# Minibinder variants against seryl-tRNA synthetase

The target is seryl-tRNA synthetase from Sporolactobacillus.

Target sequence: MADSNSEVTFAIVEHYGVLATESSGWTKEFNLVSWNQREAKYDIRSWAPDKKKMRRGITLTGLECDTLKRLLNRHPLASSASNTSNGTPVQISQS

Starting binder sequence: SAIARRLRESVENIDEIMDFLLSLGIKVPEEIDQSEAVKLAENYAKDEKDLRRLVEEYLKARQ

Structure prediction before any mutation:
């Protein structure tokens, strides 16, 4: 009875969003995942449409995610920079 | 079982199970579910004692 957790388990505790969807139906997602009934951590990885299979991903602590958030906010992404390719410099000064 | 308990105590997520399997030279599918990963480990080891030893050796090497 006490050994009901004989297998490795996971639970998606919170789904924050889909970063990308492949033509196969696999999605790259940002989630809060509890591995083996432990405290949930942030997780970025690809999942099958039925959420049974997964690929390698990365598990992030809250501090790592907070740092990632600050880094993303500080550095323009290549896709946002492409809007300046038509010869008009853009000075971004708003918050 | 002691094997499942040891794995649960020792691994953070599926990626660590996959790294353990790779350290043993086991081919790991790129797309896998958690039960498949555990079964690969169980099928490789001869018994629970053998798997426990392999996990302990992996954890020591990882430190």
């Amino acid at each position: 009875m006490a050994d009901s957790n004989s297998e490795v388990t996971f639970a998606i505790v919170e789904h924050y969003g889909v970063l990308a969807t492949e033509s196969s139906g696999w999605t790259k997602e940002f989630n809060l995942v509890s591995w083996n009934q432990r405290e949930a951590k942030y997780d970025i990885r690809s999942w099958a449409p039925d959420k049974k299979k997964m690929r390698r991903g990365i598990t992030l602590t809250g501090l790592e995610c907070d740092t990632l958030k600050r880094l993303l906010n500080r550095h323009p992404l290549a896709s946002s920079a492409s809007n300046t390719s038509n010869g008009t410099p853009v000075q971004i000064s708003q918050s | 079982s002691a094997i499942a308990r040891r794995l649960r105590e020792s691994v953070e997520n599926i990626d660590e199970i996959m790294d353990f399997l790779l350290s043993l030279g086991i081919k790991v599918p790129e797309e896998i579910d958690q039960s498949e990963a555990v079964k690969l480990a169980e099928n490789y080891a001869k018994d629970e004692k053998d798997l426990r030893r392999l996990v302990e050796e992996y954890l020591k090497a990882r430190q």

All structures and binding effects described here are computed predictions, not measurements.

## 1. Arg8Lys

Arg8, in the binder's first helix, rests against target Asn36 and hydrogen-bonds through its backbone to target Arg38. The predicted verdict on Arg8Lys is an equivalent binder, so the starting design remains the parent. Lysine keeps both contacts and also reaches target Glu7 and Val8, hydrogen-bonding to the backbone of the former. One long, positive side chain apparently substitutes for the other.

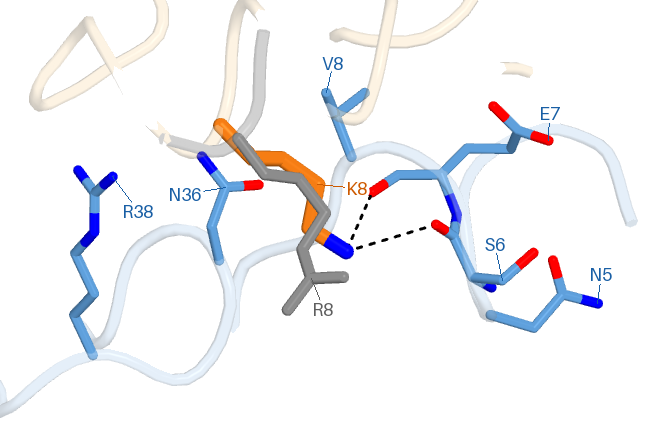
Arg8Lys near target Glu7, Val8, Asn36 and Arg38, with the old side chain gray, the new one orange and target residues blue. Each close-up shows one of several predicted models, with close polar atoms joined by dashes; some don't hold up in repeat predictions, and the text doesn't count them.

## 2. Leu22Glu

Leu22, in the binder's second helix, only grazes target Arg56. Leu22Glu gives a better predicted binder and becomes the parent. The glutamate forms a salt bridge with Arg56, which probably outweighs the loss of a backbone hydrogen bond from binder Glu9 to target Arg38.

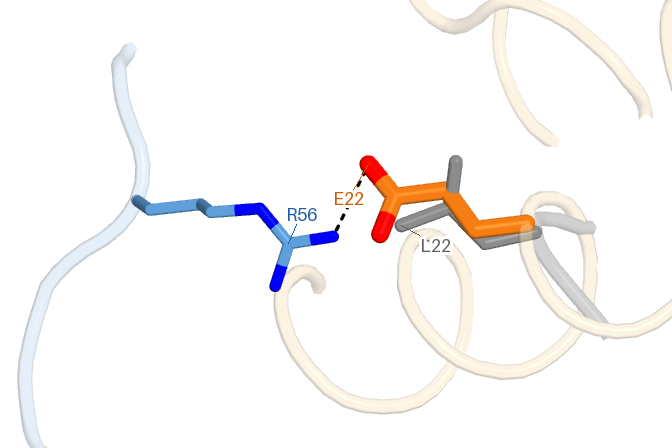
Leu22Glu beside target Arg56.

## 3. Asp19Tyr

Binder Asp19, a helical turn away, also forms a salt bridge with target Arg56. Relative to the parent, Asp19Tyr is predicted to be detrimental to binding. Tyrosine lies against the arginine but cannot pair with its charge, the likely cause. Binder Gln34 also loses its hydrogen bond to target Thr9.

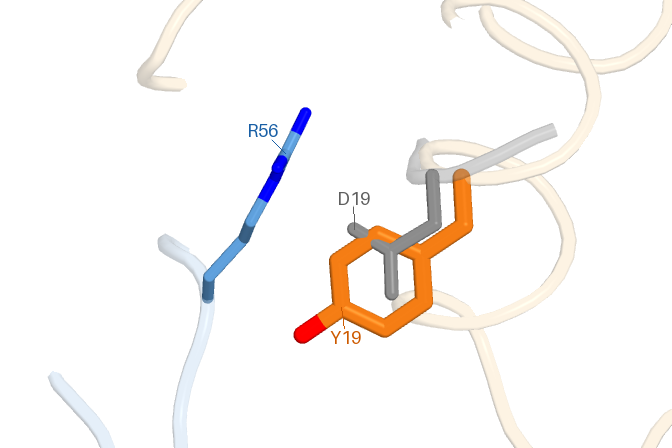
Asp19Tyr beside target Arg56.

## 4. Gln34Pro

Gln34, at the start of the binder's third helix, touches target Val8, Thr9, Phe10 and Trp35 and hydrogen-bonds to the Thr9 backbone. The Gln34Pro variant is modelled as an improved binder and is carried forward. Proline gives up the hydrogen bond and sits against target Val8, Phe10 and Met54. Its nonpolar ring plausibly suits this hydrophobic patch, and helix starts accommodate proline well.

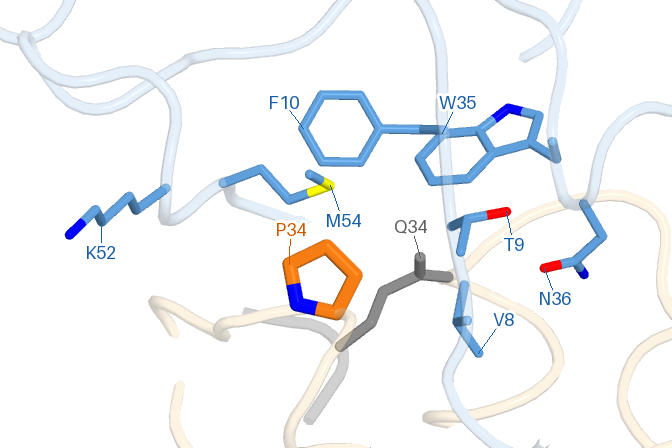
Gln34Pro among target Val8, Thr9, Phe10, Trp35 and Met54.

## 5. Asp15Ile

Asp15, in the binder's second helix, forms a salt bridge with target Arg45, touches target Arg56 and hydrogen-bonds to the backbone of target Gly57. Asp15Ile gives a far worse predicted binder. The variant cannot be placed reliably on the target, presumably because isoleucine can supply neither the charge nor the hydrogen bond.

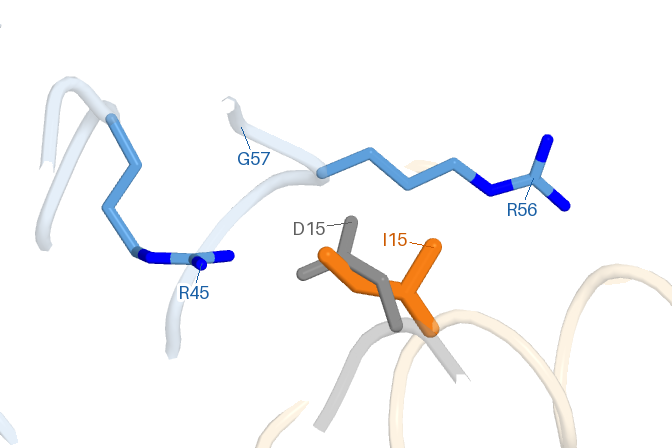
Asp15Ile with target Arg45, Arg56 and Gly57.

## 6. Arg8Glu

In the current parent, binder Arg8 lies along target Ser6, Glu7, Val8 and Asn36, with hydrogen bonds to Glu7 and Asn36. Arg8Glu is expected to weaken binding. Glutamate touches Asn36 and makes a backbone hydrogen bond to target Arg38, but leaves the loop around Glu7. Repulsion between the two acidic side chains may be responsible.

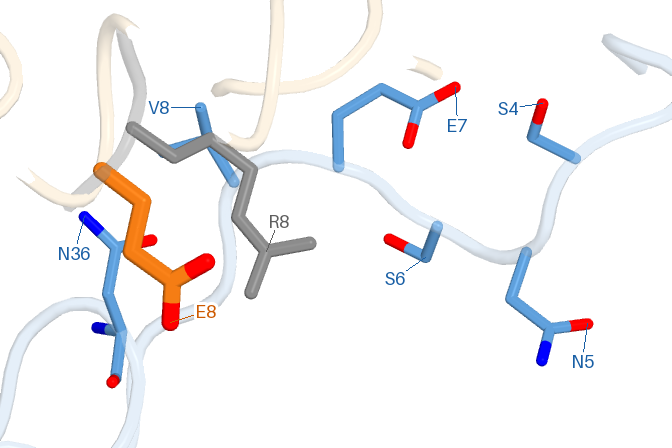
Arg8Glu near target Ser6, Glu7, Val8 and Asn36.

## 7. Glu31Tyr

Glu31, in the loop before the binder's third helix, rests on target Trp26 and forms a salt bridge with target Arg55. The computed verdict on Glu31Tyr is a severely impaired binder. Tyrosine touches both residues but makes no salt bridge, suggesting that aromatic contact cannot replace the charge pairing here.

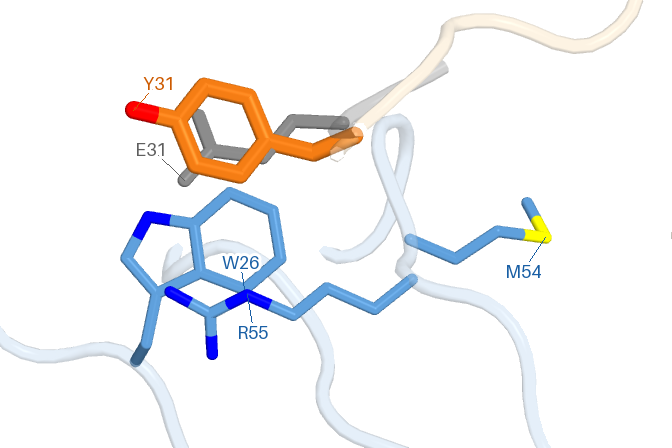
Glu31Tyr with target Trp26, Met54 and Arg55.

## 8. Met18Asp

Met18, in the binder's second helix, leans on target Arg56. Met18Asp yields a worse predicted binder. Aspartate gains a salt bridge with Arg56, while binder Arg8 loses contact with target Glu7 and Val8. With binder Asp19 and Glu22 already at this arginine, another acid may crowd like charges while sacrificing methionine's flexible nonpolar contact.

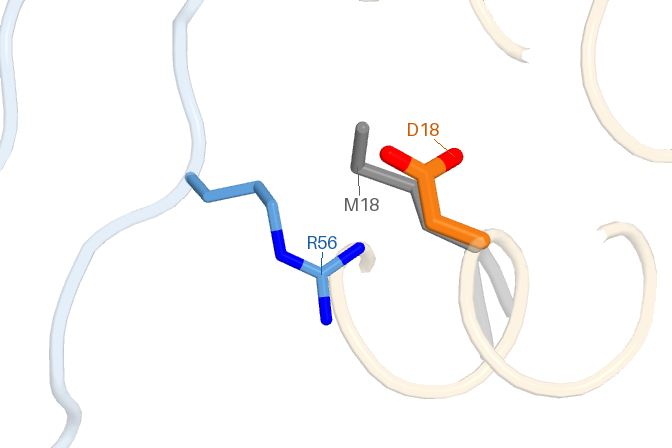
Met18Asp beside target Arg56.

## 9. Met18Trp

Met18Trp replaces the same methionine, against target Arg56, with a large aromatic residue. The mutation is predicted to be detrimental to binding. Tryptophan still touches Arg56, and binder Asp15 gains a salt bridge and a backbone hydrogen bond to that arginine, while binder Arg8 leaves target Val8. These contacts do not clearly explain the result, though a rigid ring may fit less well than methionine.

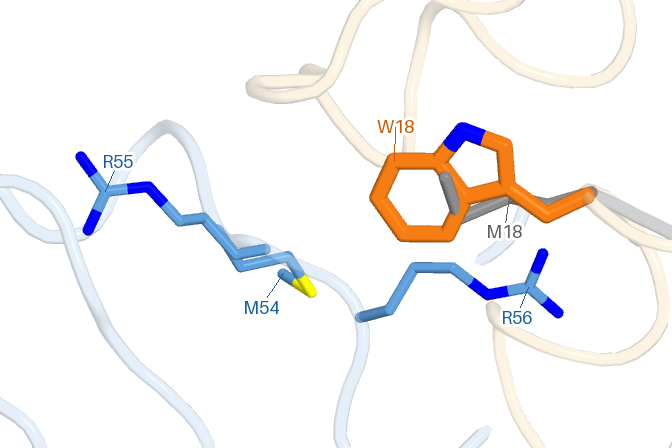
Met18Trp with target Met54, Arg55 and Arg56.

## 10. Asp33Thr

Binder loop residue Asp33 only brushes target Lys52 and Lys53. The Asp33Thr variant is modelled as an equivalent binder and is not kept. Threonine settles against Lys53. Elsewhere, binder Ser1 pairs backbones with target Ser6, and binder Arg8 shifts toward target Ser4 and Asn5. The aspartate's charge seems to contribute little, despite the nearby lysines.

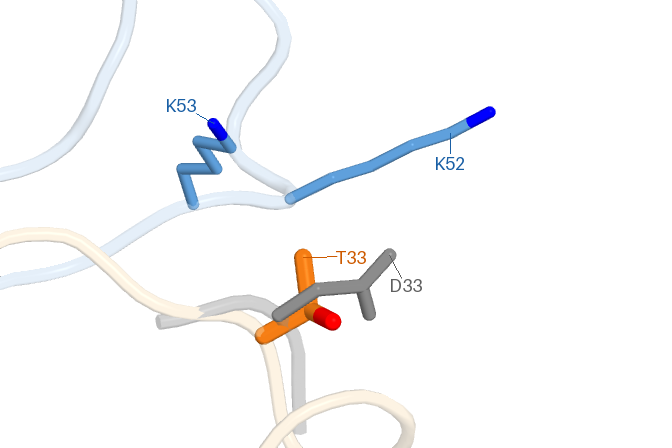
Asp33Thr beside target Lys52 and Lys53.

## 11. Ile32Leu

Ile32, in the same binder loop, shares a backbone-to-backbone hydrogen bond with target Met54. Ile32Leu brings essentially no change in predicted binding, and the parent stays. The bond persists, although binder Arg8 loses contact with target Val8. A similar side chain is probably tolerated because this position binds through its main chain.

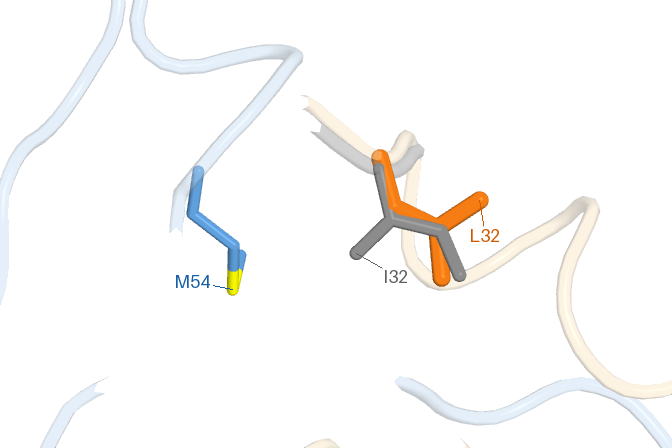
Ile32Leu beside target Met54.

## 12. Asp15Leu

Asp15Leu removes the binder carboxylate that engages target Arg45 and the backbone of target Gly57. The mutation is expected to be highly detrimental to binding. As with isoleucine, no dependable bound arrangement emerges. Leucine resembles aspartate in shape, which points to the polar interactions as what matters here.

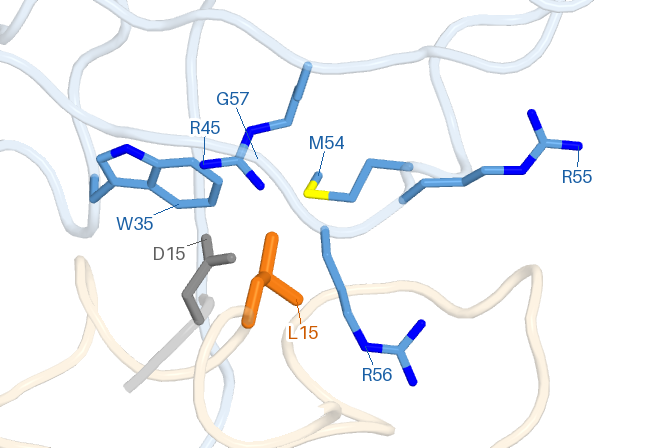
Asp15Leu with target Trp35, Arg45, Arg56 and Gly57.

## 13. Val11Phe

Val11, in the loop after the binder's first helix, makes a backbone hydrogen bond to target Arg38. The predicted verdict on Val11Phe is an improved binder, which becomes the parent. Phenylalanine itself only skims target Asn36 and Arg38. However, binder Ser1 pairs backbones with target Ser6, binder Ala4 meets target Glu7, and binder Arg8 trades several contacts for one with target Asn5. The benefit may be indirect, through a repositioned first helix.

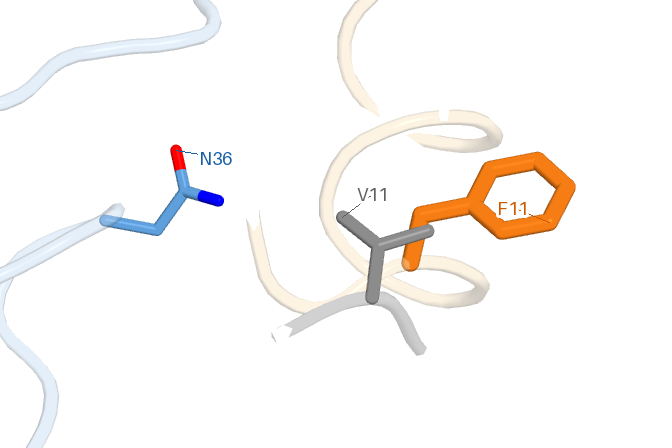
Val11Phe beside target Asn36.

## 14. Glu30Tyr

Binder loop residue Glu30 lies against target Arg55 and forms a salt bridge with it. Glu30Tyr makes a worse predicted binder. Tyrosine keeps the contact without the bridge. Binder Ser1 and Ala4 lose their hold on the target, while binder Arg5 takes up target Ser6. The ring's bulk may disturb how the binder sits, so the lost charge need not be the cause.

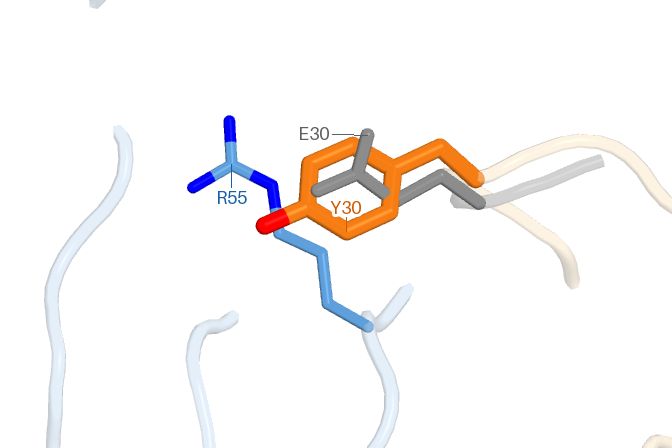
Glu30Tyr beside target Arg55.

## 15. Leu7Arg

Leu7, in the binder's first helix, has only marginal contact with target Val8. Leu7Arg is predicted to weaken binding greatly. Arginine finds no lasting partner on the target, and hydrogen bonds from binder Ser1 to target Ser6 and from binder Arg8 to target Asn36 disappear. Leucine may help position the helix through nonpolar packing that a charge disrupts.

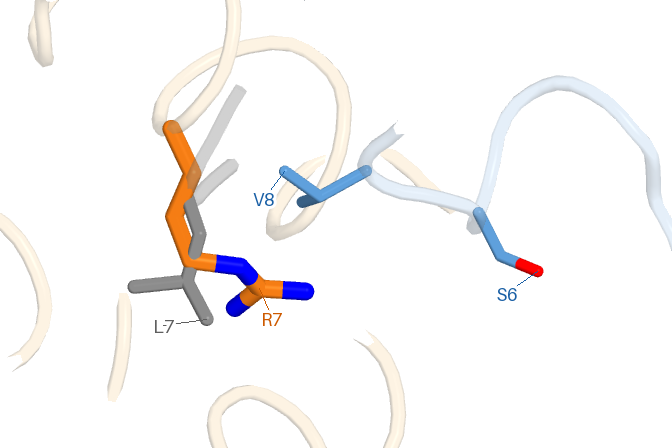
Leu7Arg near target Ser6 and Val8.

## 16. Glu30Gln

Glu30Gln swaps the binder glutamate paired with target Arg55 for a neutral residue of similar size. The variant is modelled as an equivalent binder, so the parent stands. Glutamine still rests on Arg55 without a salt bridge. Charge thus appears dispensable here, and tyrosine's penalty more likely reflects size or shape.

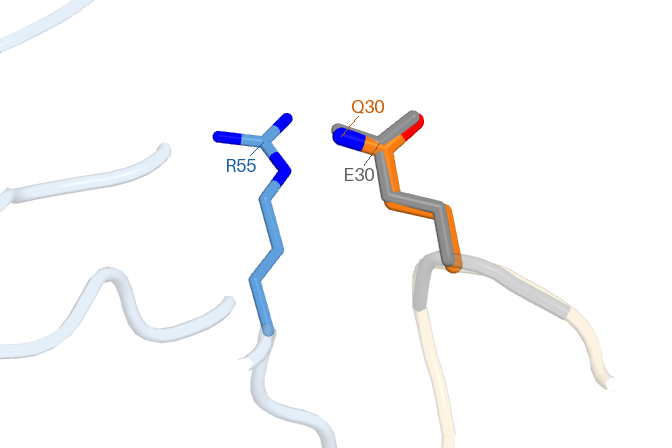
Glu30Gln beside target Arg55.

## Final design

The best design carries Leu22Glu + Gln34Pro + Val11Phe. It is predicted to bind far better than the starting design, with a confidently modelled interface.

Final binder sequence: SAIARRLRESFENIDEIMDFLESLGIKVPEEIDPSEAVKLAENYAKDEKDLRRLVEEYLKARQ

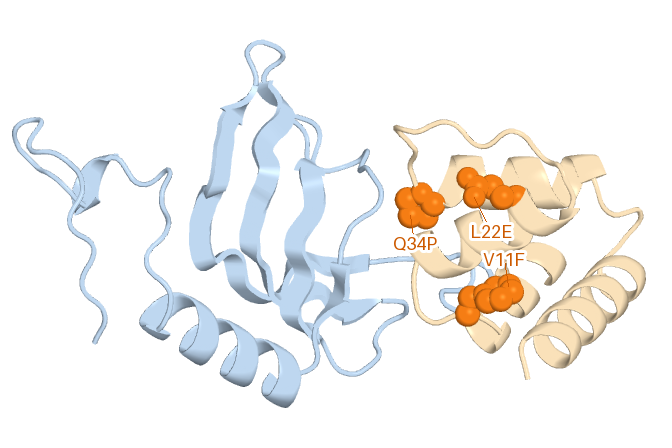
The final complex, with the target pale blue, the binder pale orange and the side chains that differ from the start as orange spheres.

## What this target wants from a binder

The predictions favor acidic residues facing the target's arginines, above all binder Asp15 at target Arg45 and binder Glu31 at target Arg55, then binder Asp19 and Glu22 at target Arg56. They also favor nonpolar contact, with binder Pro34 on target Val8, Phe10, Trp35 and Met54, a patch shared with the untested binder Ile14.

Elsewhere on the binder, they prefer methionine at 18, arginine or lysine at 8, leucine at 7 and phenylalanine at 11, the last two probably acting indirectly. Binder positions 30, 32 and 33 tolerate replacements of similar size.

The changes to avoid are hydrophobic residues at binder position 15, tyrosine at 19, 30 or 31, tryptophan at 18, an acid at 8 or 18, and arginine at 7.